# A nanobody against bacterial 5-hydroxyisourate hydrolase

The target, 5-hydroxyisourate hydrolase: MGLSTHILDLVTGMPAKGVKVSLSIDGEPAGESVTNDDGRCTDLLGARPLKAGVYRLVFHAGDYLGRSDEPPFFDVIPIDFTVTDTERHYHVPLLLSPFGYSTYRGS

The starting nanobody: QVQLQESGGGLVQAGGSLRLSCAASGSDREILLMDWDRQAPGKQRELVATIDFNGIINYADSVKGRFTISRDNAKNTVYLQMNSLKPEDTAVYYCNAVYPDDDGDPVKYWGQGTQVTVSS

Structure prediction before any mutation:
């Protein structure tokens, strides 16, 4: 139980594979992973329990969006959120397009 | 169970217009996004237009400037206004809705499709 994310590419309608996602907690690096074939990272904390704090997920979308010949508009997308209830799972997905994105708390 | 009802397809001459509608029902959960795909005979299905819950819209390059996606949140209905239609727009148009499951993951549901035929 912990922290997960999912990236859906709104241009292709498919999960975004191969996007690096990094995590920091209260400003300290805490984990890094790459989205799998299903567009997911579920191992950002590994076996560590949640702790209360300010979490930052950084989606390194630039390399993913820049797989065309043109430079991407977005490079990194930081999402800050607060964890207070450590007894629940937090799912923080990203809906990604070239000139916009949406996020929400999924769980 | 989630159900999608498409309407508005038909036969139209090149340069004409059609408006497709798709109403989603069967779930109390908020729709994360709705989109339109199309599939012409002998071709792969392609994404035409997408609108998410925040109103972020994407179009395929082949329809930009001619097609407009919109939604009516009160009715869980998405529309595709298709202007300046070309024979290459001939296809079955499918509506899709994406809902969160119990874990918040996106799950896509498909409509049965509506035929659009553009004659020259």
């Amino acid at each position: 139980m912990g922290l997960s994310t999912h990236i859906l590419d709104l241009v292709t309608g498919m999960p975004a594979k191969g996007v690096k996602v990094s995590l920091s907690i209260d400003g300290e690096p805490a984990g890094e992973s790459v989205t799998n074939d299903d567009g997911r990272c579920t191992d950002l904390l590994g076996a560590r329990p949640l702790k209360a704090g300010v979490y930052r997920l950084v989606f390194h979308a630039g390399d993913y969006l820049g797989r065309s010949d043109e430079p991407p508009f977005f490079d990194v997308i930081p999402i800050d959120f607060t964890v207070t209830d450590t007894e629940r799972h937090y799912h923080v997905p990203l809906l990604l397009s070239p000139f916009g994105y949406s996020t929400y708390r999924g769980s | 169970q989630v159900q999608l009802q498409e309407s508005g397809g038909g036969l139209v001459q090149a340069g004409g217009s059609l408006r497709l509608s798709c109403a989603a029902s069967g779930s109390d959960r908020e729709i994360l996004l709705m989109d339109w795909d199309r599939q012409a005979p002998g071709k792969q299905r392609e994404l035409v237009a997408t609108i998410d819950f925040n109103g972020i819209i994407n179009y395929a390059d082949s329809v930009k400037g001619r097609f407009t996606i919109s939604r009516d949140n009160a009715k869980n209905t998405v529309y595709l206004q298709m202007n300046s239609l070309k024979p290459e727009d001939t296809a079955v148009y499918y509506c899709n809705a994406v809902y969160p499951d119990d874990d918040g993951d996106p799950v896509k549901y498909w409509g049965q499709g509506t035929q659009v035929t553009v004659s020259s």

The site spans strands and loops of the target. At the start, the binder's CDR2 meets target Leu95 and the stretch from Gly100 to Tyr104, CDR1 touches Tyr104, and CDR3 reaches His6, Arg40, His91 and Tyr104. Numbering is sequential along each chain and follows no antibody scheme.

All structures and outcomes here are computed, and none has been confirmed by experiment. Each design mutates the best binder so far, called the reference, and is compared with it.

## CDR3 beside the target's His6, Arg40 and His91

The first design mutates binder Asp105 to Gln in CDR3, and neither it nor the reference is predicted to be the better binder. The aspartate forms a salt bridge with target Arg40 and a hydrogen bond with His91. Neutral glutamine hydrogen-bonds to and lies against both, while binder Leu33 gains contact with target Leu10. The charge seems replaceable, and the reference stays.

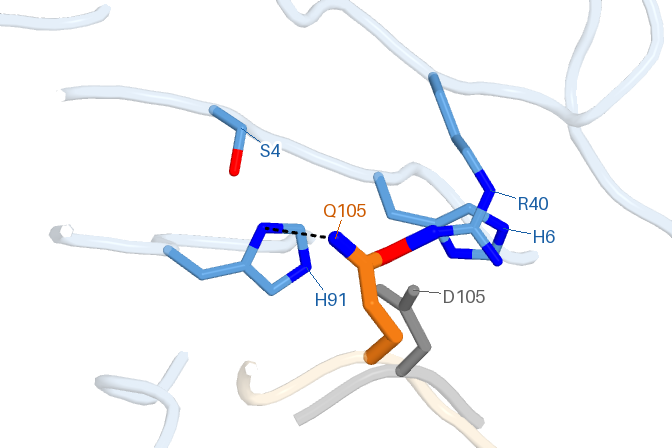
Asp105 to Gln near target His6, Arg40 and His91, with the old side chain gray, the new one orange and target residues blue. Throughout, dashed lines are the polar contacts of just the one model drawn; a bond that most other predictions lack is treated as absent in the text.

With binder Asp105 to Gly, the modelled interface binds about as well as before. Glycine only grazes target Arg40 and His91, but the backbone of binder Gly104 gains a hydrogen bond to His91, which may compensate. Asp105 is kept.

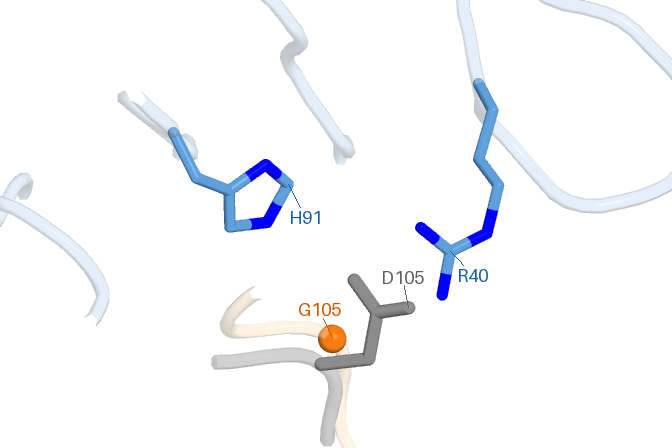
Asp105 to Gly beside target Arg40 and His91.

Mutating binder Pro106 to Lys, also in CDR3, is expected to leave binding essentially unchanged. Proline rests on target His6, whereas lysine only brushes Leu8 and Gly13. The binder adopts a different pose, so this says little about lysine in the original position. Proline stays.

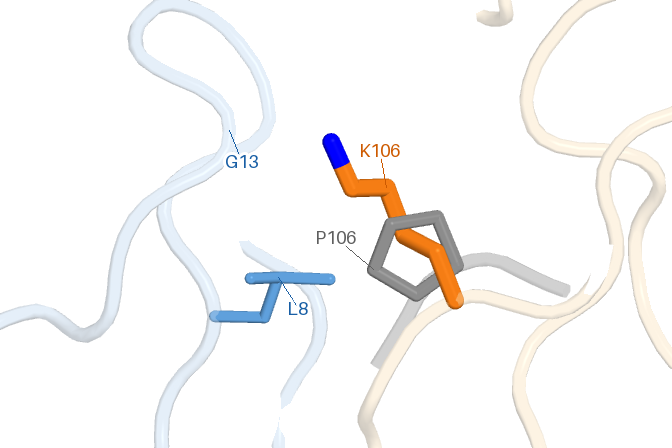
Pro106 to Lys near target Leu8 and Gly13, with the old binder laid onto the new pose.

The next design combines binder Asn54 to His in CDR2 with Gly104 to Thr and Asp105 to Glu in CDR3, and the reference is predicted to be the better binder. The original residues bond to target Ser102, to Tyr104, and to Arg40 and His91, respectively. The variant cannot be placed reliably, and no single mutation can be blamed. None is kept.

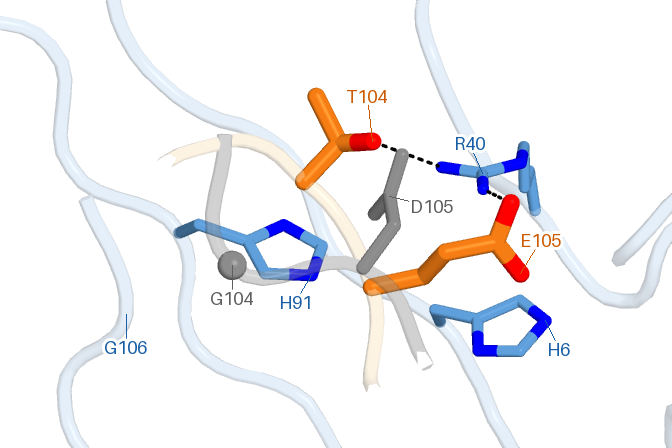
Gly104 to Thr and Asp105 to Glu near target His6, Arg40, His91 and Gly106.

## CDR2 and CDR3 across the site

With binder Asp52 to Ser, Asn54 to Tyr and Ile56 to Ala, all in CDR2, the modelled interface binds better. The hydrogen bonds from positions 52 and 54 to target Ser102 disappear, as does the packing of Ile56 on Gly100 and Tyr101. Ser52 hardly reaches Ser102, and Tyr54 and Ala56 make no lasting contact.

The pose shifts, however. Binder Phe53 leaves target Leu95 and Ser102, while binder Leu33 meets target Leu10, and binder Leu47 and Asn58 settle on target Phe99. Covering these hydrophobic side chains may explain the gain, which belongs to the mutations as a group. This design becomes the reference.

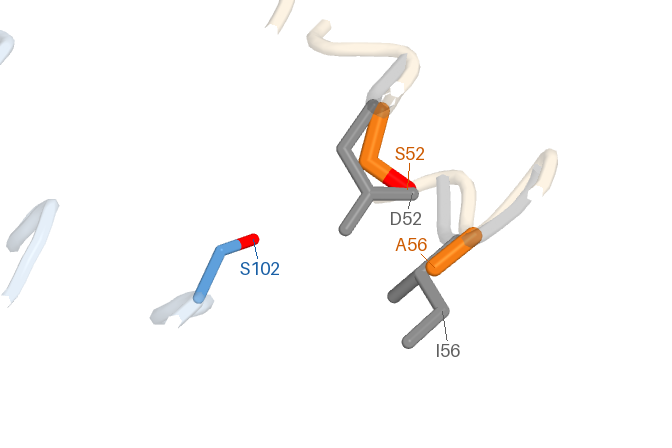
Ile56 to Ala and Asp52 to Ser with target Ser102, the old binder laid onto the new pose.

Mutating binder Gly104 to Ile is expected to make binding much weaker, and it is dropped. The glycine backbone hydrogen-bonds to target Tyr104, while the variant has no reliable pose. Isoleucine, like the threonine tried earlier, branches next to the backbone and may hinder the loop shape this bond needs.

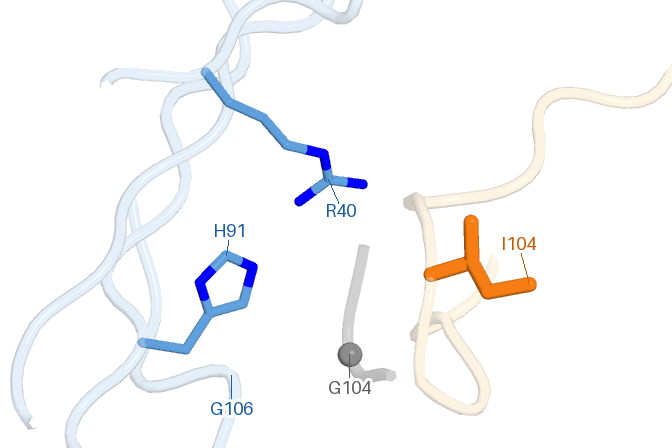
Gly104 to Ile near target Arg40, His91 and Gly106, with the variant laid onto the earlier design's pose.

Between the reference and binder Asp103 to Gly, the prediction favors neither. Both CDR3 residues only skim target His91 and Gly106, so the side chain probably contributes little. The reference stays.

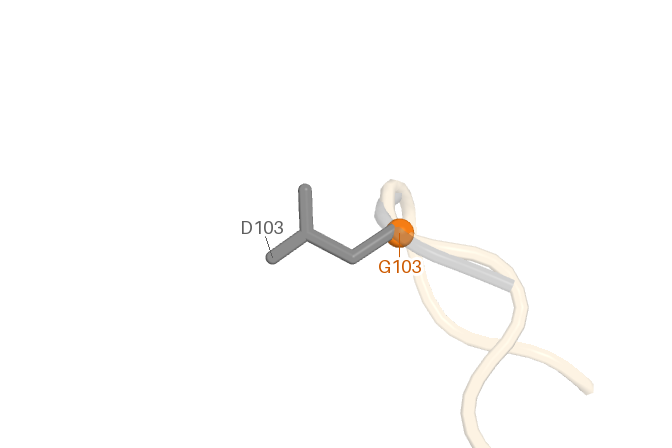
Asp103 to Gly, with no target residue close enough to be drawn.

With binder Lys108 to Ala in CDR3, the modelled interface binds worse. Lysine hydrogen-bonds to the backbone of target Leu10, whereas short, nonpolar alanine only brushes Leu8 and Gly13. The lost bond is a plausible cause, and lysine is kept.

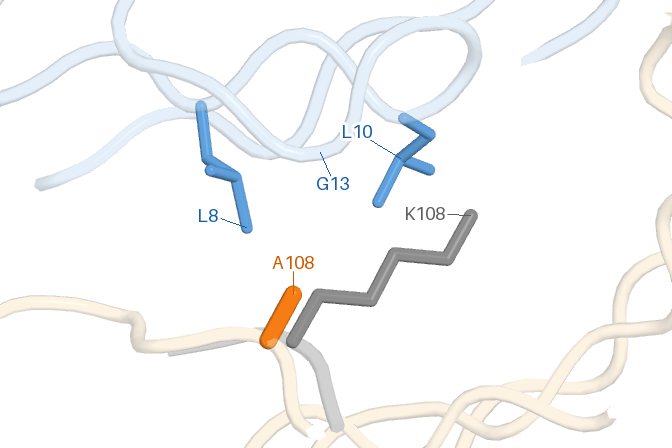
Lys108 to Ala beside target Leu8, Leu10 and Gly13.

Combining binder Thr50 to Ser and Asn58 to Phe in CDR2 with Pro106 to Leu in CDR3 is expected to weaken binding greatly. In the reference, Thr50 grazes target Phe99, Asn58 lies against it, and Pro106 nestles among target His6, Leu8, Pro93, Leu95 and Tyr104. The variant has no dependable pose. Larger side chains may crowd these surfaces, but the effects cannot be separated, and all are dropped.

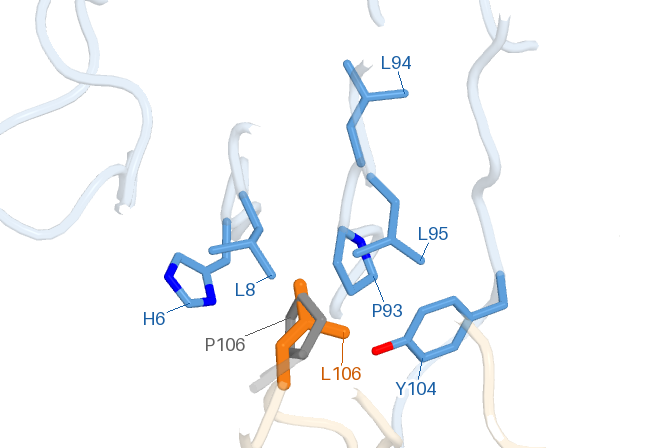
Pro106 to Leu among target His6, Leu8, Pro93, Leu94, Leu95 and Tyr104.

Between the reference and binder Ser52 to Asp, the variant is the better predicted binder. Serine scarcely reaches target Ser102, while the longer aspartate lies against it and restores the hydrogen bond, its carboxylate being a good partner for a hydroxyl. An improved combination can thus hide an unhelpful mutation. This design, retaining Tyr54 and Ala56, becomes the reference.

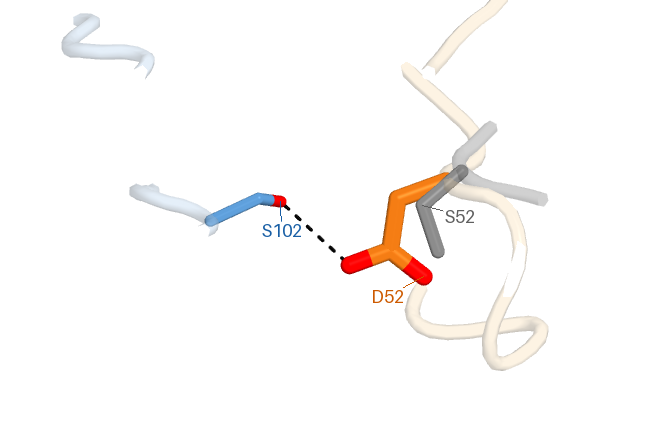
Ser52 to Asp beside target Ser102.

## CDR3 at the target's Leu10 and Arg40

With binder Lys108 to Arg, the modelled interface binds worse. Arginine keeps the positive charge and the hydrogen bond to the backbone of target Leu10, and also leans on that residue. The contacts do not explain the loss, but the bond alone is evidently not enough. Lysine stays.

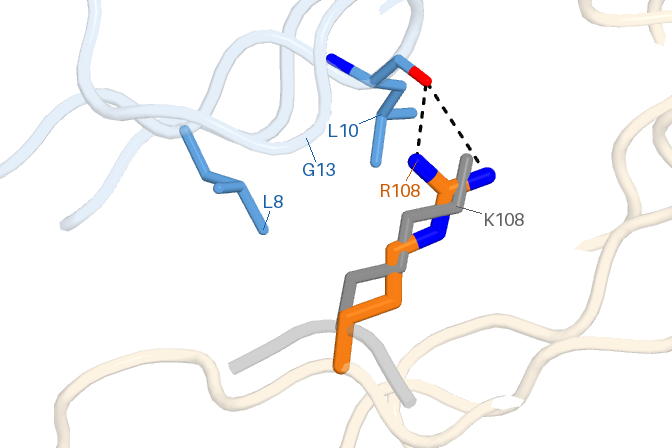
Lys108 to Arg beside target Leu8, Leu10 and Gly13.

Mutating binder Asp105 to Tyr is expected to weaken binding, and it is not kept. Aspartate now touches target His6 besides bonding to Arg40 and His91; tyrosine presses against the same residues without those bonds. Since glutamine and glycine are tolerated in the starting design, the ring's bulk may matter more than the lost charge.

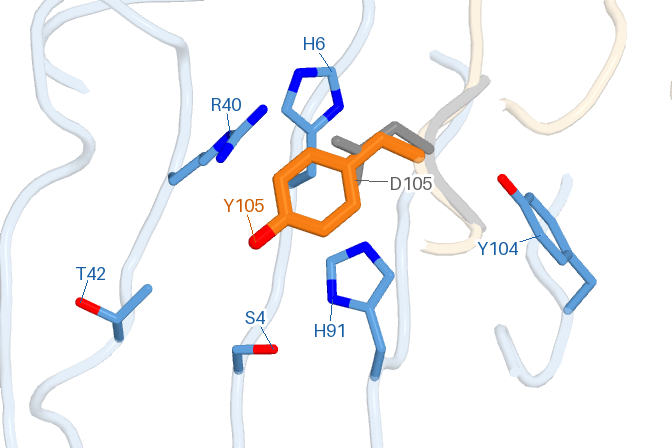
Asp105 to Tyr near target His6, Arg40, His91 and Tyr104.

Binder Lys108 to Ala is tried again, now with Asp52 restored, and the reference is the better predicted binder. Alanine again loses the bond to the backbone of target Leu10 and only grazes Leu8 and Gly13. Together with the arginine result, this suggests that lysine's particular reach and shape suit the spot, and it stays.

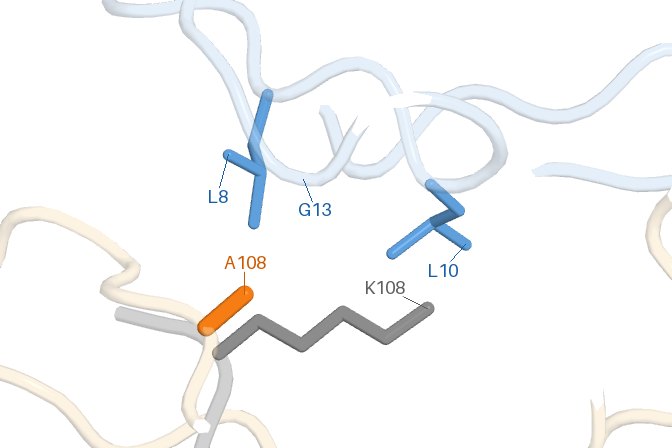
Lys108 to Ala near target Leu8, Leu10 and Gly13.

## Around the target's Tyr104 and Phe99

With binder Phe53 to His in CDR2, the modelled interface binds better. Both rings lie against target Tyr104, so the contacts leave the gain unexplained. A smaller, more polar ring may simply sit more comfortably there. This design becomes the reference.

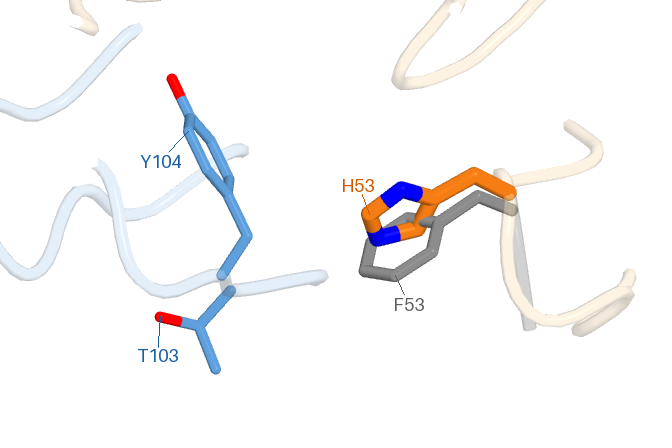
Phe53 to His beside target Thr103 and Tyr104.

Mutating binder Gly104 to Asp is expected to make binding neither stronger nor weaker. The backbone bond to target Tyr104 survives, and aspartate adds contact with Gly106 and hydrogen bonds to Ser107, with no net benefit. Its tolerance fits the idea that branching next to the backbone is the difficulty here. Glycine stays.

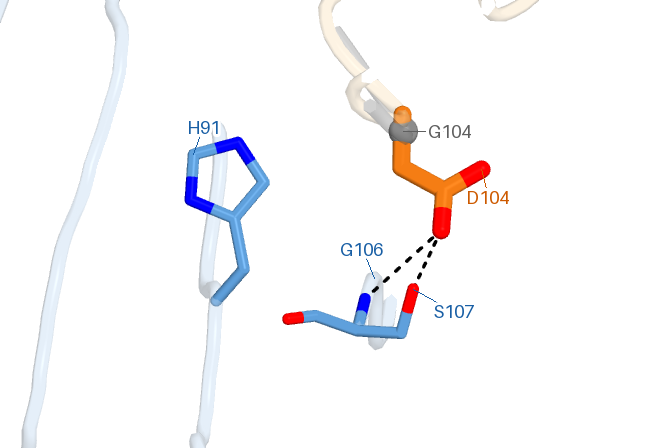
Gly104 to Asp near target His91, Gly106 and Ser107.

Between the reference and binder Tyr59 to Asp in CDR2, the reference is the better predicted binder and is kept. Tyrosine only grazes target Phe99, and aspartate makes no lasting contact. So small a change in contact explains little; the ring may instead support the binder's own structure beside Asn58.

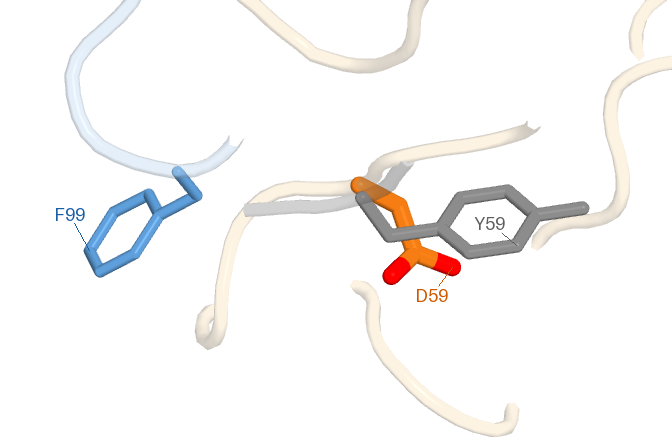
Tyr59 to Asp near target Phe99.

With binder Leu33 to Ala in CDR1, His53 to Phe and Gly104 to Asp together, the modelled interface binds far worse. Leu33 covers target Leu10 and Leu95, whereas alanine just brushes Leu95. Phe53 fails to hold the contact that histidine makes with target Tyr104. Asp104 keeps the backbone bond to Tyr104 and reaches Gly106 and Ser107.

Because Asp104 alone is neutral, suspicion falls on the lost leucine packing and the reversal at position 53, in unknown shares. All are dropped.

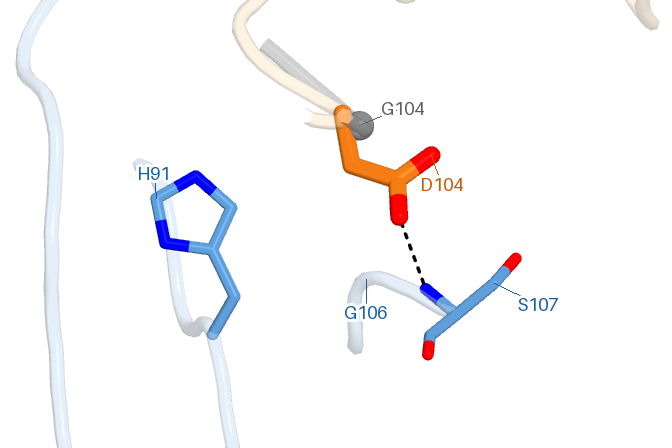
Gly104 to Asp with target His91, Gly106 and Ser107.

Mutating binder Tyr59 to Phe is expected to leave binding about the same. Either ring only skims target Phe99. Taken with the aspartate result, this suggests that the ring matters and its hydroxyl does not. The reference stays.

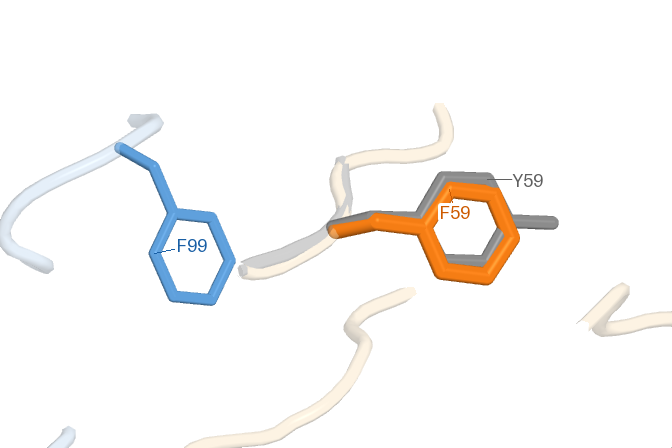
Tyr59 to Phe near target Phe99.

## The interface as a whole

The best design carries Phe53 to His, Asn54 to Tyr and Ile56 to Ala. It is predicted to bind far better than the start, with moderate confidence in the modelled interface.

Its sequence: QVQLQESGGGLVQAGGSLRLSCAASGSDREILLMDWDRQAPGKQRELVATIDHYGAINYADSVKGRFTISRDNAKNTVYLQMNSLKPEDTAVYYCNAVYPDDDGDPVKYWGQGTQVTVSS

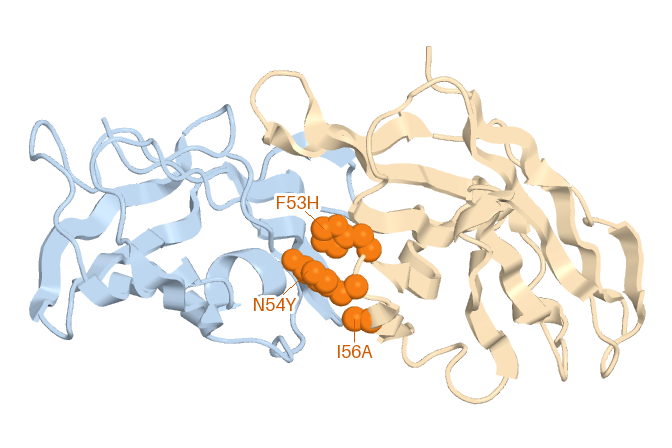
The whole final complex, with the target pale blue, the binder pale orange and side chains that differ from the start as orange spheres.

The predictions favor a binder that covers the target's hydrophobic side chains. Binder Leu33 lies on target Leu10 and Leu95, Val98 on Leu8, and Leu47, Asn58 and Ala60 on Phe99, while compact Pro106 sits among target His6, Leu8, Pro93, Leu95 and Tyr104. These roles rest mainly on modelled contacts and combined mutations, as does the value of Tyr54 and Ala56.

Single mutations give clearer preferences: aspartate at binder position 52 for target Ser102, histidine at 53 against target Tyr104, lysine at 108 for the backbone of target Leu10, and an aromatic ring at 59. Binder position 104 accepts glycine or aspartate, both preserving the backbone bond to target Tyr104. Position 105 faces target Arg40 and His91 with aspartate, though glutamine and glycine do as well in the starting design.

The predictions disfavor isoleucine, and possibly other beta-branched residues, at binder position 104, a bulky tyrosine at 105, alanine or arginine at 108, and aspartate at 59. Extra contacts alone do not ensure stronger predicted binding.